A lysine projects from a helix of the target, a DUF6883 domain-containing protein from Methylobacterium, and meets both an aspartate and a threonine of the starting design, a 72-residue minibinder. All structures and binding outcomes described here come from computational prediction, and none has been measured.

Target sequence: MHRLLAVGDYLPDVHCPLVKVTGYLLSPDPRVDGQGKRAFFEAFGFKREHPGALISALEIHGVENPVVRCRKDEWGFYWECSGPLKCPNGREPTVKTVWILRPGQEIPSLVTAVPD

Starting binder sequence: NEFEENWEDPEEWRRIRMIDAYTDALAELQESPEESRRILRRFRARLERIASDPLADMRDDMIDALEDYAAQ

Here is the predicted structure of the unmutated complex.
């Protein structure tokens, strides 16, 4: 039923894999982080050494902010959520999170997160 | 519940798919490092199918980054 959620609805659950944070969003390799995502999240107090903080913030973001766009392709169903991200430094920048539900999965997983 | 079937920006769609392919391969390397040659070969093939000319540098950078990771 969650793959039928529309714009204005809220995702009931999401999952942010550890590898999305440690291997992409906070990657130490500039060849992977070509858009400066690590610098953005570190400026708001997230640290690669404590990835759980960013994982939790993104999972909260994905369920507490409404869906603003629904997409699909041969890989699955996608939801985009936009709203404030609760950060360790107490600030709440507007972020867009992208979640995918692949065939056979029950809970959407994070694709990416970007400043919005 | 109307889902958009095509992305307005096909380049951004390709970028998203490359990101997912990279993190999937990285997770596979972490779980099964003894399969690194197979994982890297599959990953390279996937990125070569996804990437367009404007994304060629991103493709090459991700391949290099994952190969360096696997060599550690």
């Amino acid at each position: 039923m969650h793959r039928l959620l529309a714009v204005g609805d809220y995702l009931p659950d999401v999952h942010c894999p550890l590898v999305k944070v440690t291997g992409y969003l906070l990657s130490p390799d500039p060849r992977v982080d070509g858009q400066g995502k690590r610098a953005f999240f570190e400026a708001f107090g997230f640290k690669r050494e404590h990835p759980g903080a960013l994982i939790s913030a993104l999972e909260i973001h994905g369920v507490e902010n409404p869906v603003v766009r629904c997409r699909k392709d041969e890989w699955g169903f996608y939801w985009e959520c936009s709203g404030p991200l609760k950060c360790p430094n107490g600030r709440e920048p507007t972020v867009k999170t992208v979640w995918i539900l692949r065939p056979g999965q029950e809970i959407p997983s994070l694709v990416t997160a970007v400043p919005d | 519940n109307e889902f958009e079937e095509n992305w307005e920006d096909p380049e951004e769609w390709r970028r998203i798919r490359m990101i997912d392919a990279y993190t999937d391969a990285l997770a596979e390397l972490q779980e099964s490092p003894e399969e690194s040659r197979r994982i890297l070969r599959r990953f390279r093939a996937r990125l070569e199918r996804i990437a367009s000319d404007p994304l060629a540098d991103m493709r090459d950078d991700m391949i290099d980054a994952l190969e360096d990771y696997a060599a550690q």

That lysine is the target's Lys20, and its partners, Asp20 and Thr23, lie on the binder's first helix. The binder's N-terminal loop runs along the target strand bearing Cys70, Arg71 and Lys72, while its third helix faces the target's loop residue Arg31. Each round makes one or more swaps in the baseline, meaning the best design so far, which is initially the starting binder.

Carrying Glu5Arg in round 1, the binder is predicted to bind no differently from the baseline. Glu5, in the N-terminal loop, forms a salt bridge with the target's Lys72, whereas arginine finds no lasting partner. The binder's Asn6 and Trp7 gain contact with the target's Arg69, which may offset the loss. The swap is not kept.

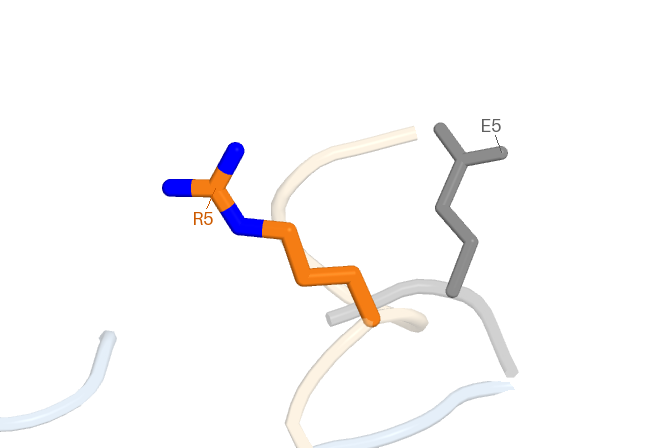
Glu5Arg, with the old binder overlaid on the new pose, the old side chain gray and the new one orange; target residues, blue in these close-ups, are too distant to be drawn here. Throughout, dashed lines are the polar contacts of just the one model drawn; the text follows the consensus of the predictions, so the two can differ.

Consider Glu8Asp with Arg15Phe, in round 2. Relative to the baseline, predicted affinity is neither raised nor lowered. Loop residue Glu8 only grazes the target's Arg69 and Arg71, and the shorter aspartate forms a salt bridge with Arg69. On the first helix, position 15 trades a marginal contact with the target's Gln35 for one with Tyr24. Exposed salt bridges often contribute little, because water already solvates both charges well. Neither swap is retained.

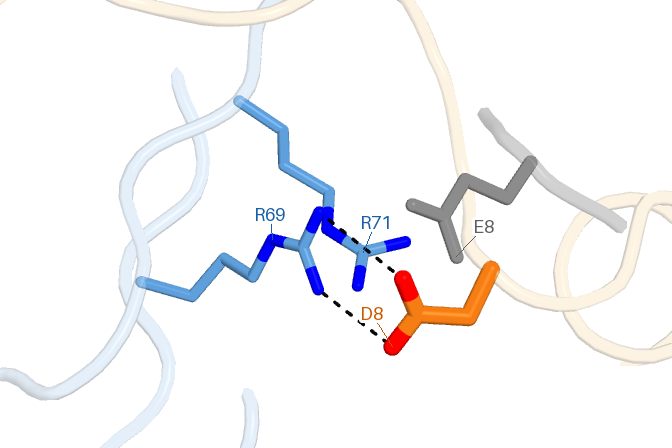
Glu8Asp, shown with the target's Arg69 and Arg71.

As a result of Asp61Gly in round 3, predicted affinity increases. Asp61, on the third helix, rests against the target's Arg31. Glycine hardly reaches that residue, and the binder's Ala65 loses its contact with it too. These losses do not explain the gain, particularly as glycine tends to destabilize helices. The Gly61 design becomes the baseline.

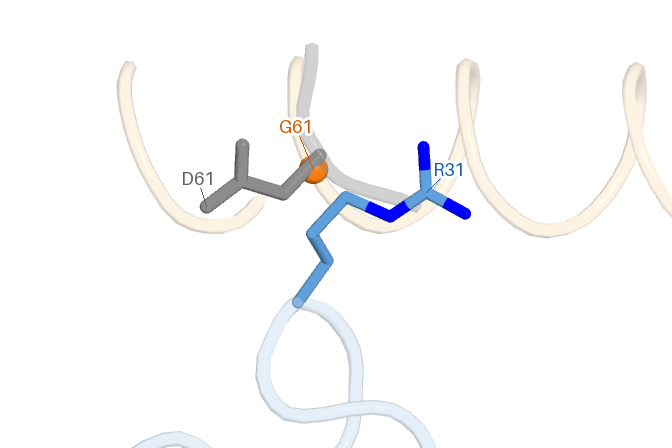
Asp61Gly, shown with the target's Arg31.

After Leu26Arg in round 4, the modelled binder holds the target more loosely than the baseline does. Leu26, on the first helix, lies against the target's Val19 and Gly23. Arginine keeps those contacts but brings a positive charge close to the target's Arg48. Repulsion, together with the cost of placing a charge on a nonpolar patch, probably accounts for the decline. Leu26 stays.

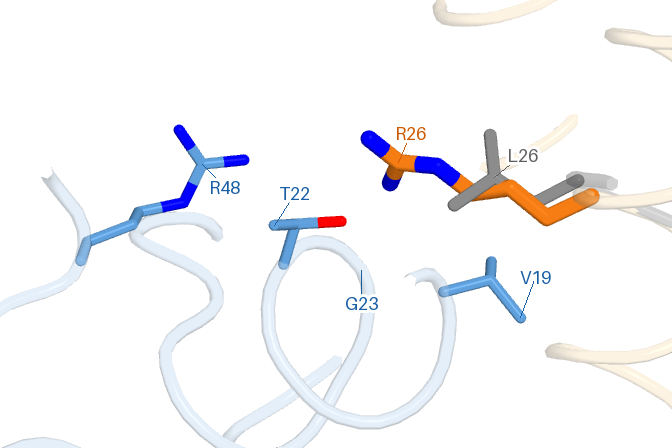
Leu26Arg, shown with the target's Val19, Thr22, Gly23 and Arg48.

In round 5, Thr23Leu renders the binder far less sticky toward the target in the prediction. Thr23 both touches and hydrogen-bonds to the target's Lys20. Leucine spreads across the target's Lys20, Gly23 and Tyr24 but cannot make that bond, and farther along the interface the binder's Trp13 loses its hydrogen bond to the target's Asp73. Added bulk seems a poor exchange for a small polar group between these helices, and the swap is dropped.

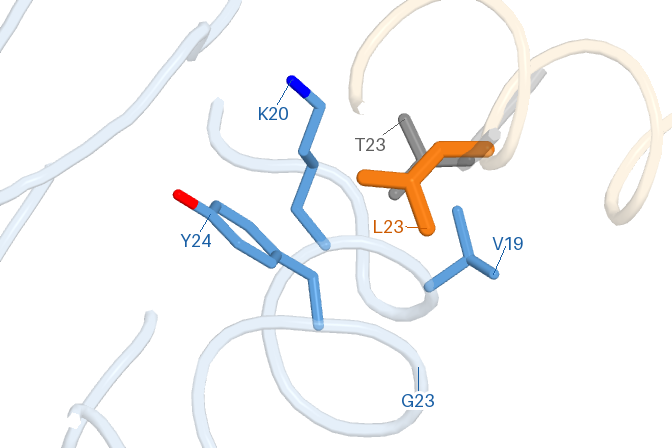
Thr23Leu, shown with the target's Val19, Lys20, Gly23 and Tyr24.

Tyr22Phe, compared with the baseline in round 6, is predicted to preserve affinity. Either ring at this first-helix position leans on the target's Val32, so the tyrosine hydroxyl appears to add little. The baseline is unchanged.

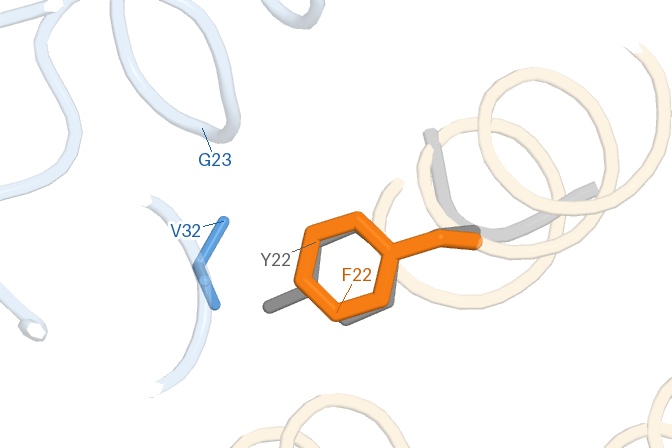
Tyr22Phe, shown with the target's Gly23 and Val32.

With Arg17Met in round 7, the binder is expected to be about as strong as the baseline. Arg17, on the first helix, lies against the target's Trp75 and hydrogen-bonds to Tyr78, but also sits near the like-charged Arg102. Methionine gives up all of this and merely brushes the target's Asp73, so lost attraction and relieved repulsion may cancel. The binder's loop also loses backbone hydrogen bonds to the target strand while its Asn1 gains bonds to the target's Val7 and Asp9. Arg17 is retained.

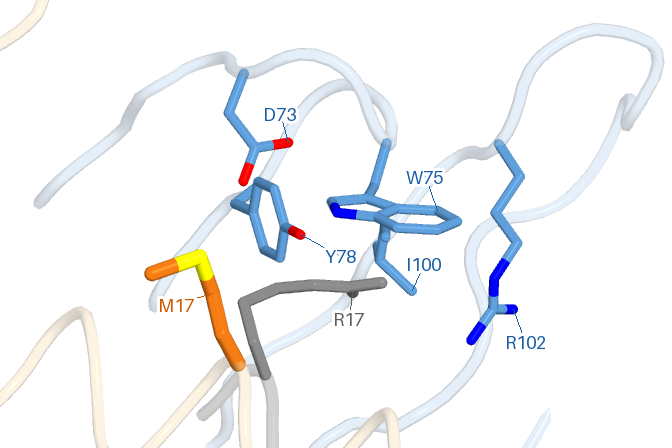
Arg17Met, shown with the target's Asp73, Trp75, Tyr78, Ile100 and Arg102.

Round 8 considers Asp64Glu, which leaves computed affinity level with the baseline. Asp64, on the third helix, touches the target's Arg31, and the longer glutamate adds a salt bridge to it. That arginine already pairs with the binder's Asp68, which may limit the value of another acidic partner. The swap is set aside.

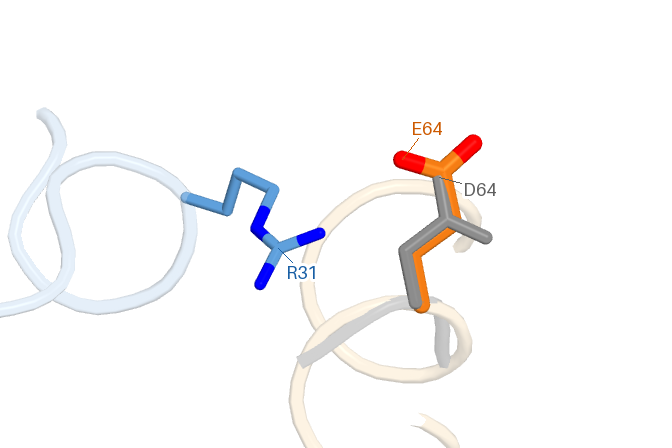
Asp64Glu, shown with the target's Arg31.

As a result of Trp13Phe and Ile16Trp together in round 9, computed affinity rises. Both positions lie on the first helix. Trp13 hydrogen-bonds to the target's Asp73, whereas phenylalanine settles against Arg71 and Tyr78. Ile16 touches the target's Val111, and tryptophan extends that coverage to Val98 and Thr112. Broader burial of the strand surface plausibly outweighs the lost bond and the backbone hydrogen bonds that the binder's Glu4 also gives up. Neither swap is tested alone, so the credit belongs to the pair, and both enter the new baseline.

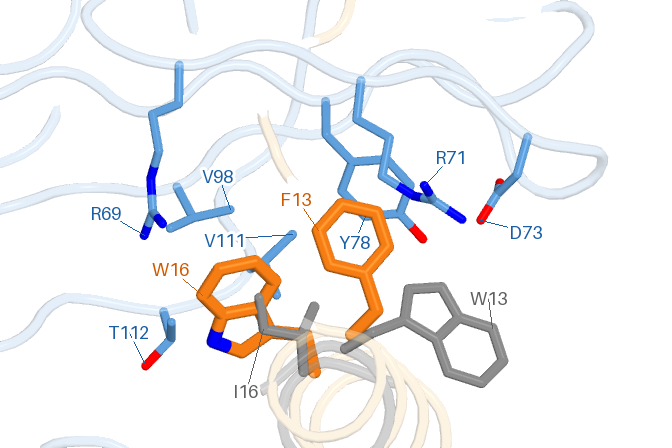
Trp13Phe and Ile16Trp, shown with the target's Arg69, Arg71, Asp73, Tyr78, Val98, Val111 and Thr112.

After Glu5Gln in round 10, the binder is predicted to grip the target about as tightly as this baseline does. Glu5 now rests on the target's Arg71, and glutamine makes no persistent contact. The binder's Glu12 picks up salt bridges with the target's Arg71 and Lys96, while its Asn1 leaves the target's Asp9. As in round 1, the acid at position 5 seems dispensable. The swap is not adopted.

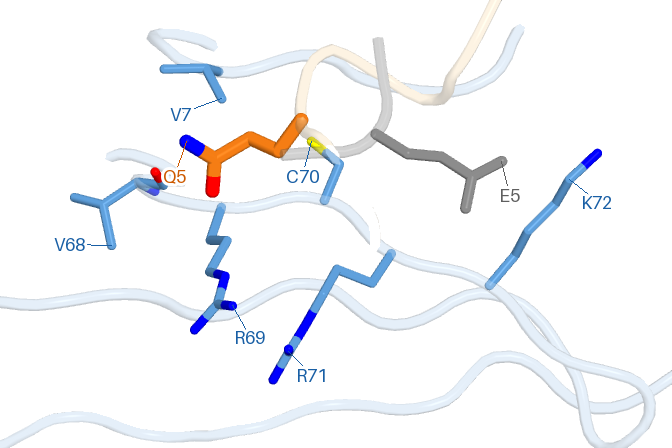
Glu5Gln, shown with the target's Val7, Val68, Arg69, Cys70, Arg71 and Lys72.

Arg17His, in round 11, makes the modelled binder no more or less sticky toward the target. In the current baseline, Arg17 forms a salt bridge with the target's Asp73 and touches Trp75, but lies near the positive Arg71. Histidine keeps the Trp75 contact and hydrogen-bonds to Asp73 and Tyr78. Taken with the methionine result, this suggests that the position tolerates quite different chemistries. The baseline stands.

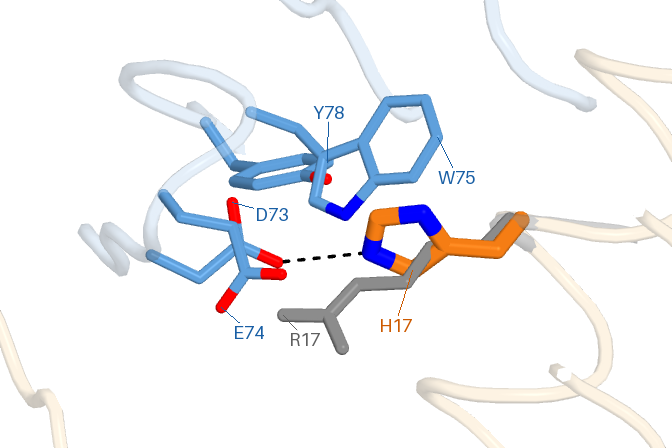
Arg17His, shown with the target's Asp73, Glu74, Trp75 and Tyr78.

Glu5Gln with Asp64Ser, compared with the baseline in round 12, is predicted to maintain affinity. Gln5 leaves the target's Arg71 and only skims Lys72 and Asp73, while Ser64 touches the target's Arg31 as the aspartate does. Since aspartate, glutamate and serine all serve, charge at binder position 64 appears to matter little. Neither swap is carried forward.

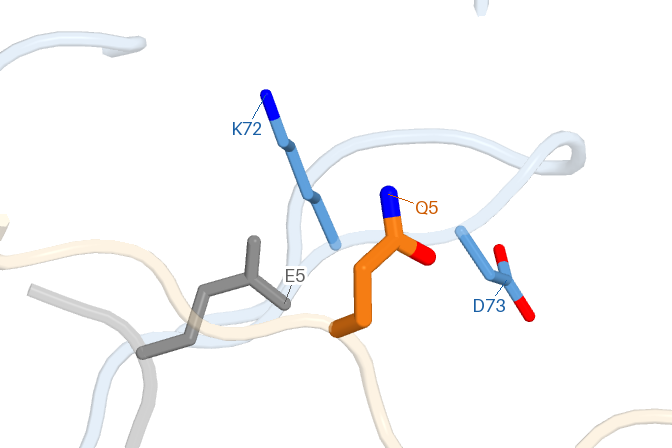
Glu5Gln, with the old binder overlaid on the new pose, shown with the target's Lys72 and Asp73.

Carrying Phe3Tyr and Tyr22Met in round 13, the binder probably matches the baseline in predicted strength. Loop residue Phe3 nestles among the target's Leu4, Cys70, Arg71, Lys72 and Phe77. Tyrosine keeps most of these neighbors and adds hydrogen bonds to the target's Trp79 and the backbone of His2. Met22 maintains the contact with the target's Val32 and also reaches Tyr24. The new bonds may do little more than replace bonds to water, and both swaps are left behind.

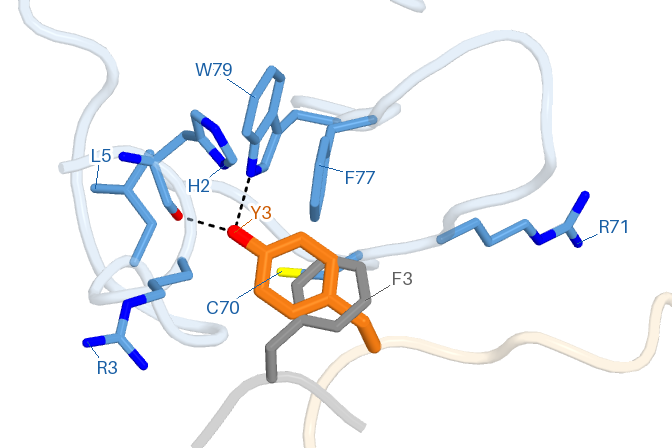
Phe3Tyr, with the old binder overlaid on the new pose, shown with the target's His2, Arg3, Leu5, Cys70, Arg71, Phe77 and Trp79.

Consider Arg46Val, in round 14. Predicted affinity is neither above nor below that of the baseline. Arg46, on the second helix, makes only glancing contact with the target's Trp75, and valine has no regular partner on the target. There seems to be little to lose at this edge of the interface. Arg46 remains.

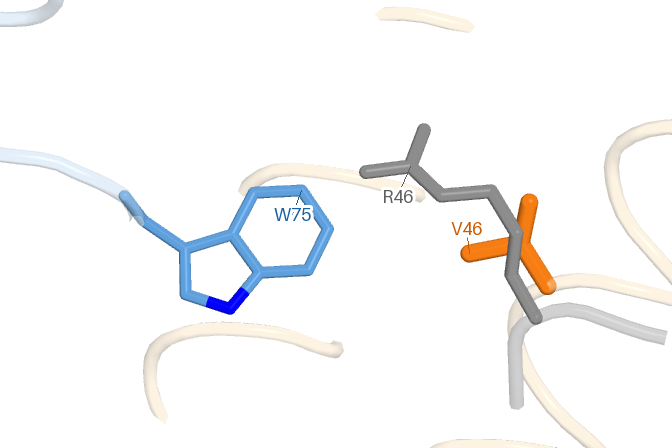
Arg46Val, shown with the target's Trp75.

With Tyr22Phe applied to the current baseline in round 15, predicted affinity holds. Phenylalanine again covers the target's Val32 as tyrosine does, and elsewhere the binder's Phe3 gains contact with the target's Trp79. Nonpolar contact appears sufficient at position 22, in agreement with the methionine variant. The swap is not kept.

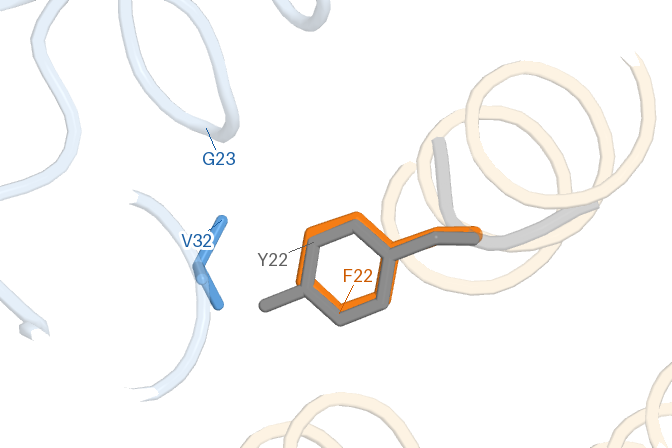
Tyr22Phe, shown with the target's Gly23 and Val32.

After Glu5Gln and Ala65Glu in round 16, the binder is predicted to hold the target much more loosely than the baseline does. Gln5 trades firm contact with the target's Arg71 for light contact along that strand. Ala65, on the third helix, sits just at the margin of the target's Asp29, Arg31 and Val32, and glutamate presses its negative charge against Asp29. The binder's Leu26 also loses contact with the target's Gly23. Because Glu5Gln alone is neutral in round 10, Ala65Glu is the likely cause, presumably through repulsion and crowding. Both swaps are discarded.

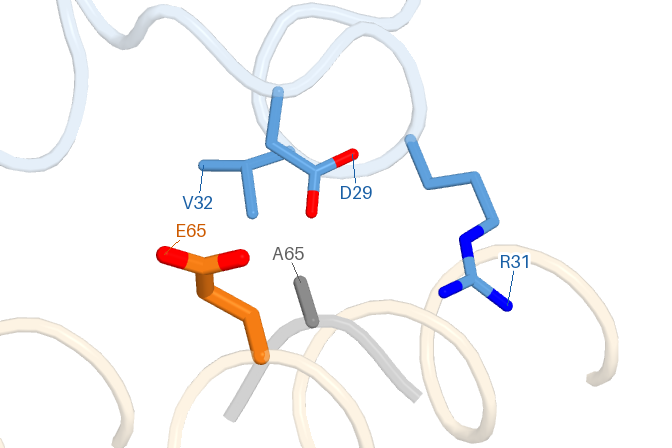
Ala65Glu, shown with the target's Asp29, Arg31 and Val32.

In round 17, Thr23Trp leaves the binder far less sticky toward the target, as modelled. The threonine's hydrogen bond to the target's Lys20 disappears, the indole lies across Pro17, Val19 and Lys20, and the binder shifts on the target. Leucine and tryptophan both enlarge this side chain and both forfeit the bond, so size, lost polarity or both could be responsible. Thr23 stays.

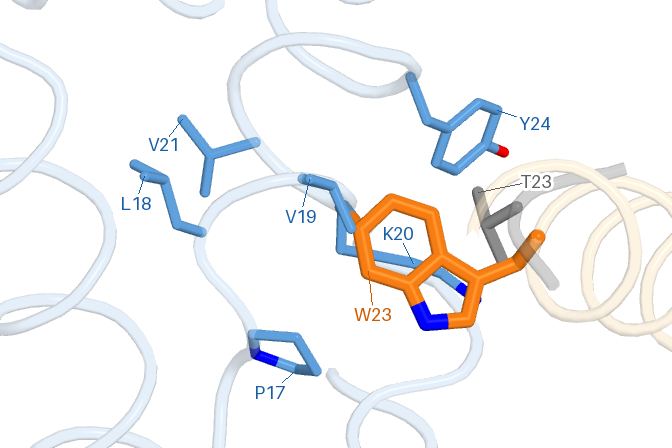
Thr23Trp, shown with the target's Pro17, Leu18, Val19, Lys20, Val21 and Tyr24.

Gln30Leu, compared with the baseline in round 18, is expected to preserve affinity. Glutamine and leucine alike scarcely reach the target's Val19 from this point on the first helix, so the more hydrophobic side chain probably buries little extra surface. The baseline is unchanged.

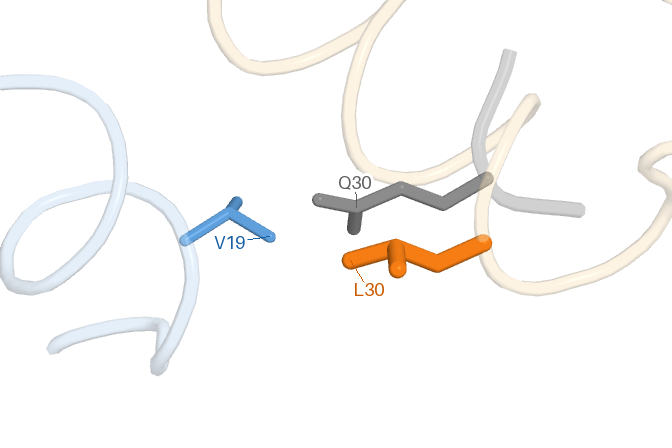
Gln30Leu, shown with the target's Val19.

Carrying Asn1Ser and Arg14Leu in round 19, the binder is predicted to be no stronger or weaker than the baseline. Asn1 hydrogen-bonds to the target's Asp9 and the backbone of Val7, and serine lets go of both. Position 14, on the first helix, makes no sustained target contact with either side chain. The binder's Glu4 gains a salt bridge with the target's Arg69 and a backbone hydrogen bond with Cys70, suggesting that the loop has alternative ways to attach. Neither swap is retained.

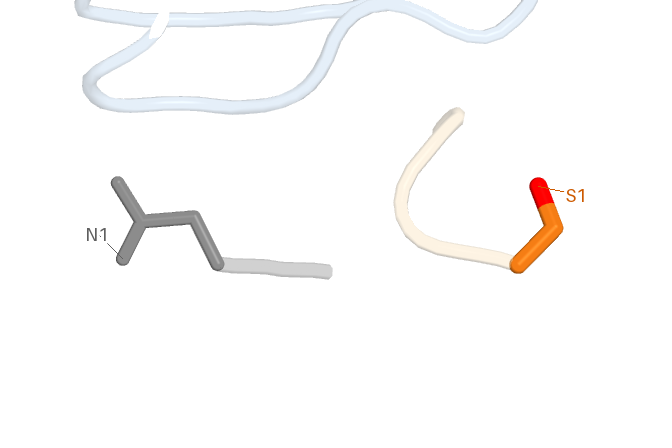
Asn1Ser, with the old binder overlaid on the new pose and no target residue near enough to be drawn.

The best design overall is the one from round 9, which carries Trp13Phe, Ile16Trp and Asp61Gly. It is predicted to bind more strongly than the starting binder, and its interface is modelled with confidence.

Final binder sequence: NEFEENWEDPEEFRRWRMIDAYTDALAELQESPEESRRILRRFRARLERIASDPLADMRDGMIDALEDYAAQ

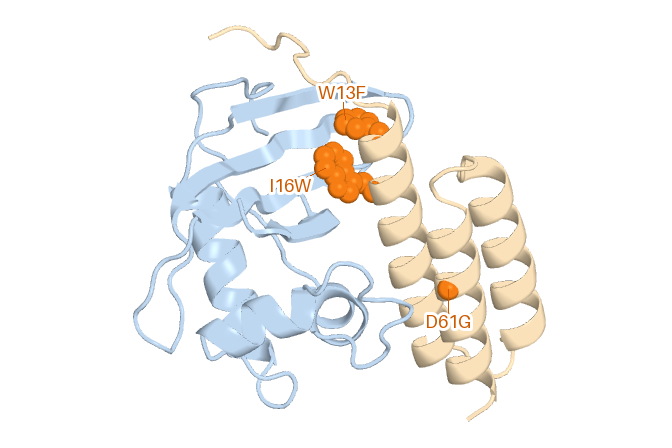
The whole final complex, with the target pale blue, the binder pale orange and the side chains that differ from the start as orange spheres.

Against this target, the predictions favor an interface carried by the binder's first helix. They favor a small hydrogen-bonding side chain, threonine, at position 23 beside the target's Lys20, and a nonpolar one, leucine, at position 26 over the target's Val19 and Gly23. They also favor the aromatic pair Phe13 and Trp16, which covers the target's Arg71, Tyr78, Val98, Val111 and Thr112. On the third helix, glycine is preferred to aspartate at position 61, for reasons that remain unclear, and alanine to glutamate at position 65.

Other binder contacts are present in the final model but are never swapped, so their importance is untested. Asp20 pairs with the target's Lys20 and Arg102, Asp24 with Arg102 and Asp68 with Arg31, while Trp7 lies across the target's strands. Binder position 3 accepts phenylalanine or tyrosine, and position 22 accepts tyrosine, phenylalanine or methionine. The swaps tried at binder positions 1, 5, 8, 14, 15, 17, 30, 46 and 64 appear to make little difference, even where they add a salt bridge or hydrogen bond. The predictions disfavor bulky hydrophobic side chains at binder position 23, a positive charge at 26 near the target's Arg48 and, most likely, a negative charge at 65 against the target's Asp29.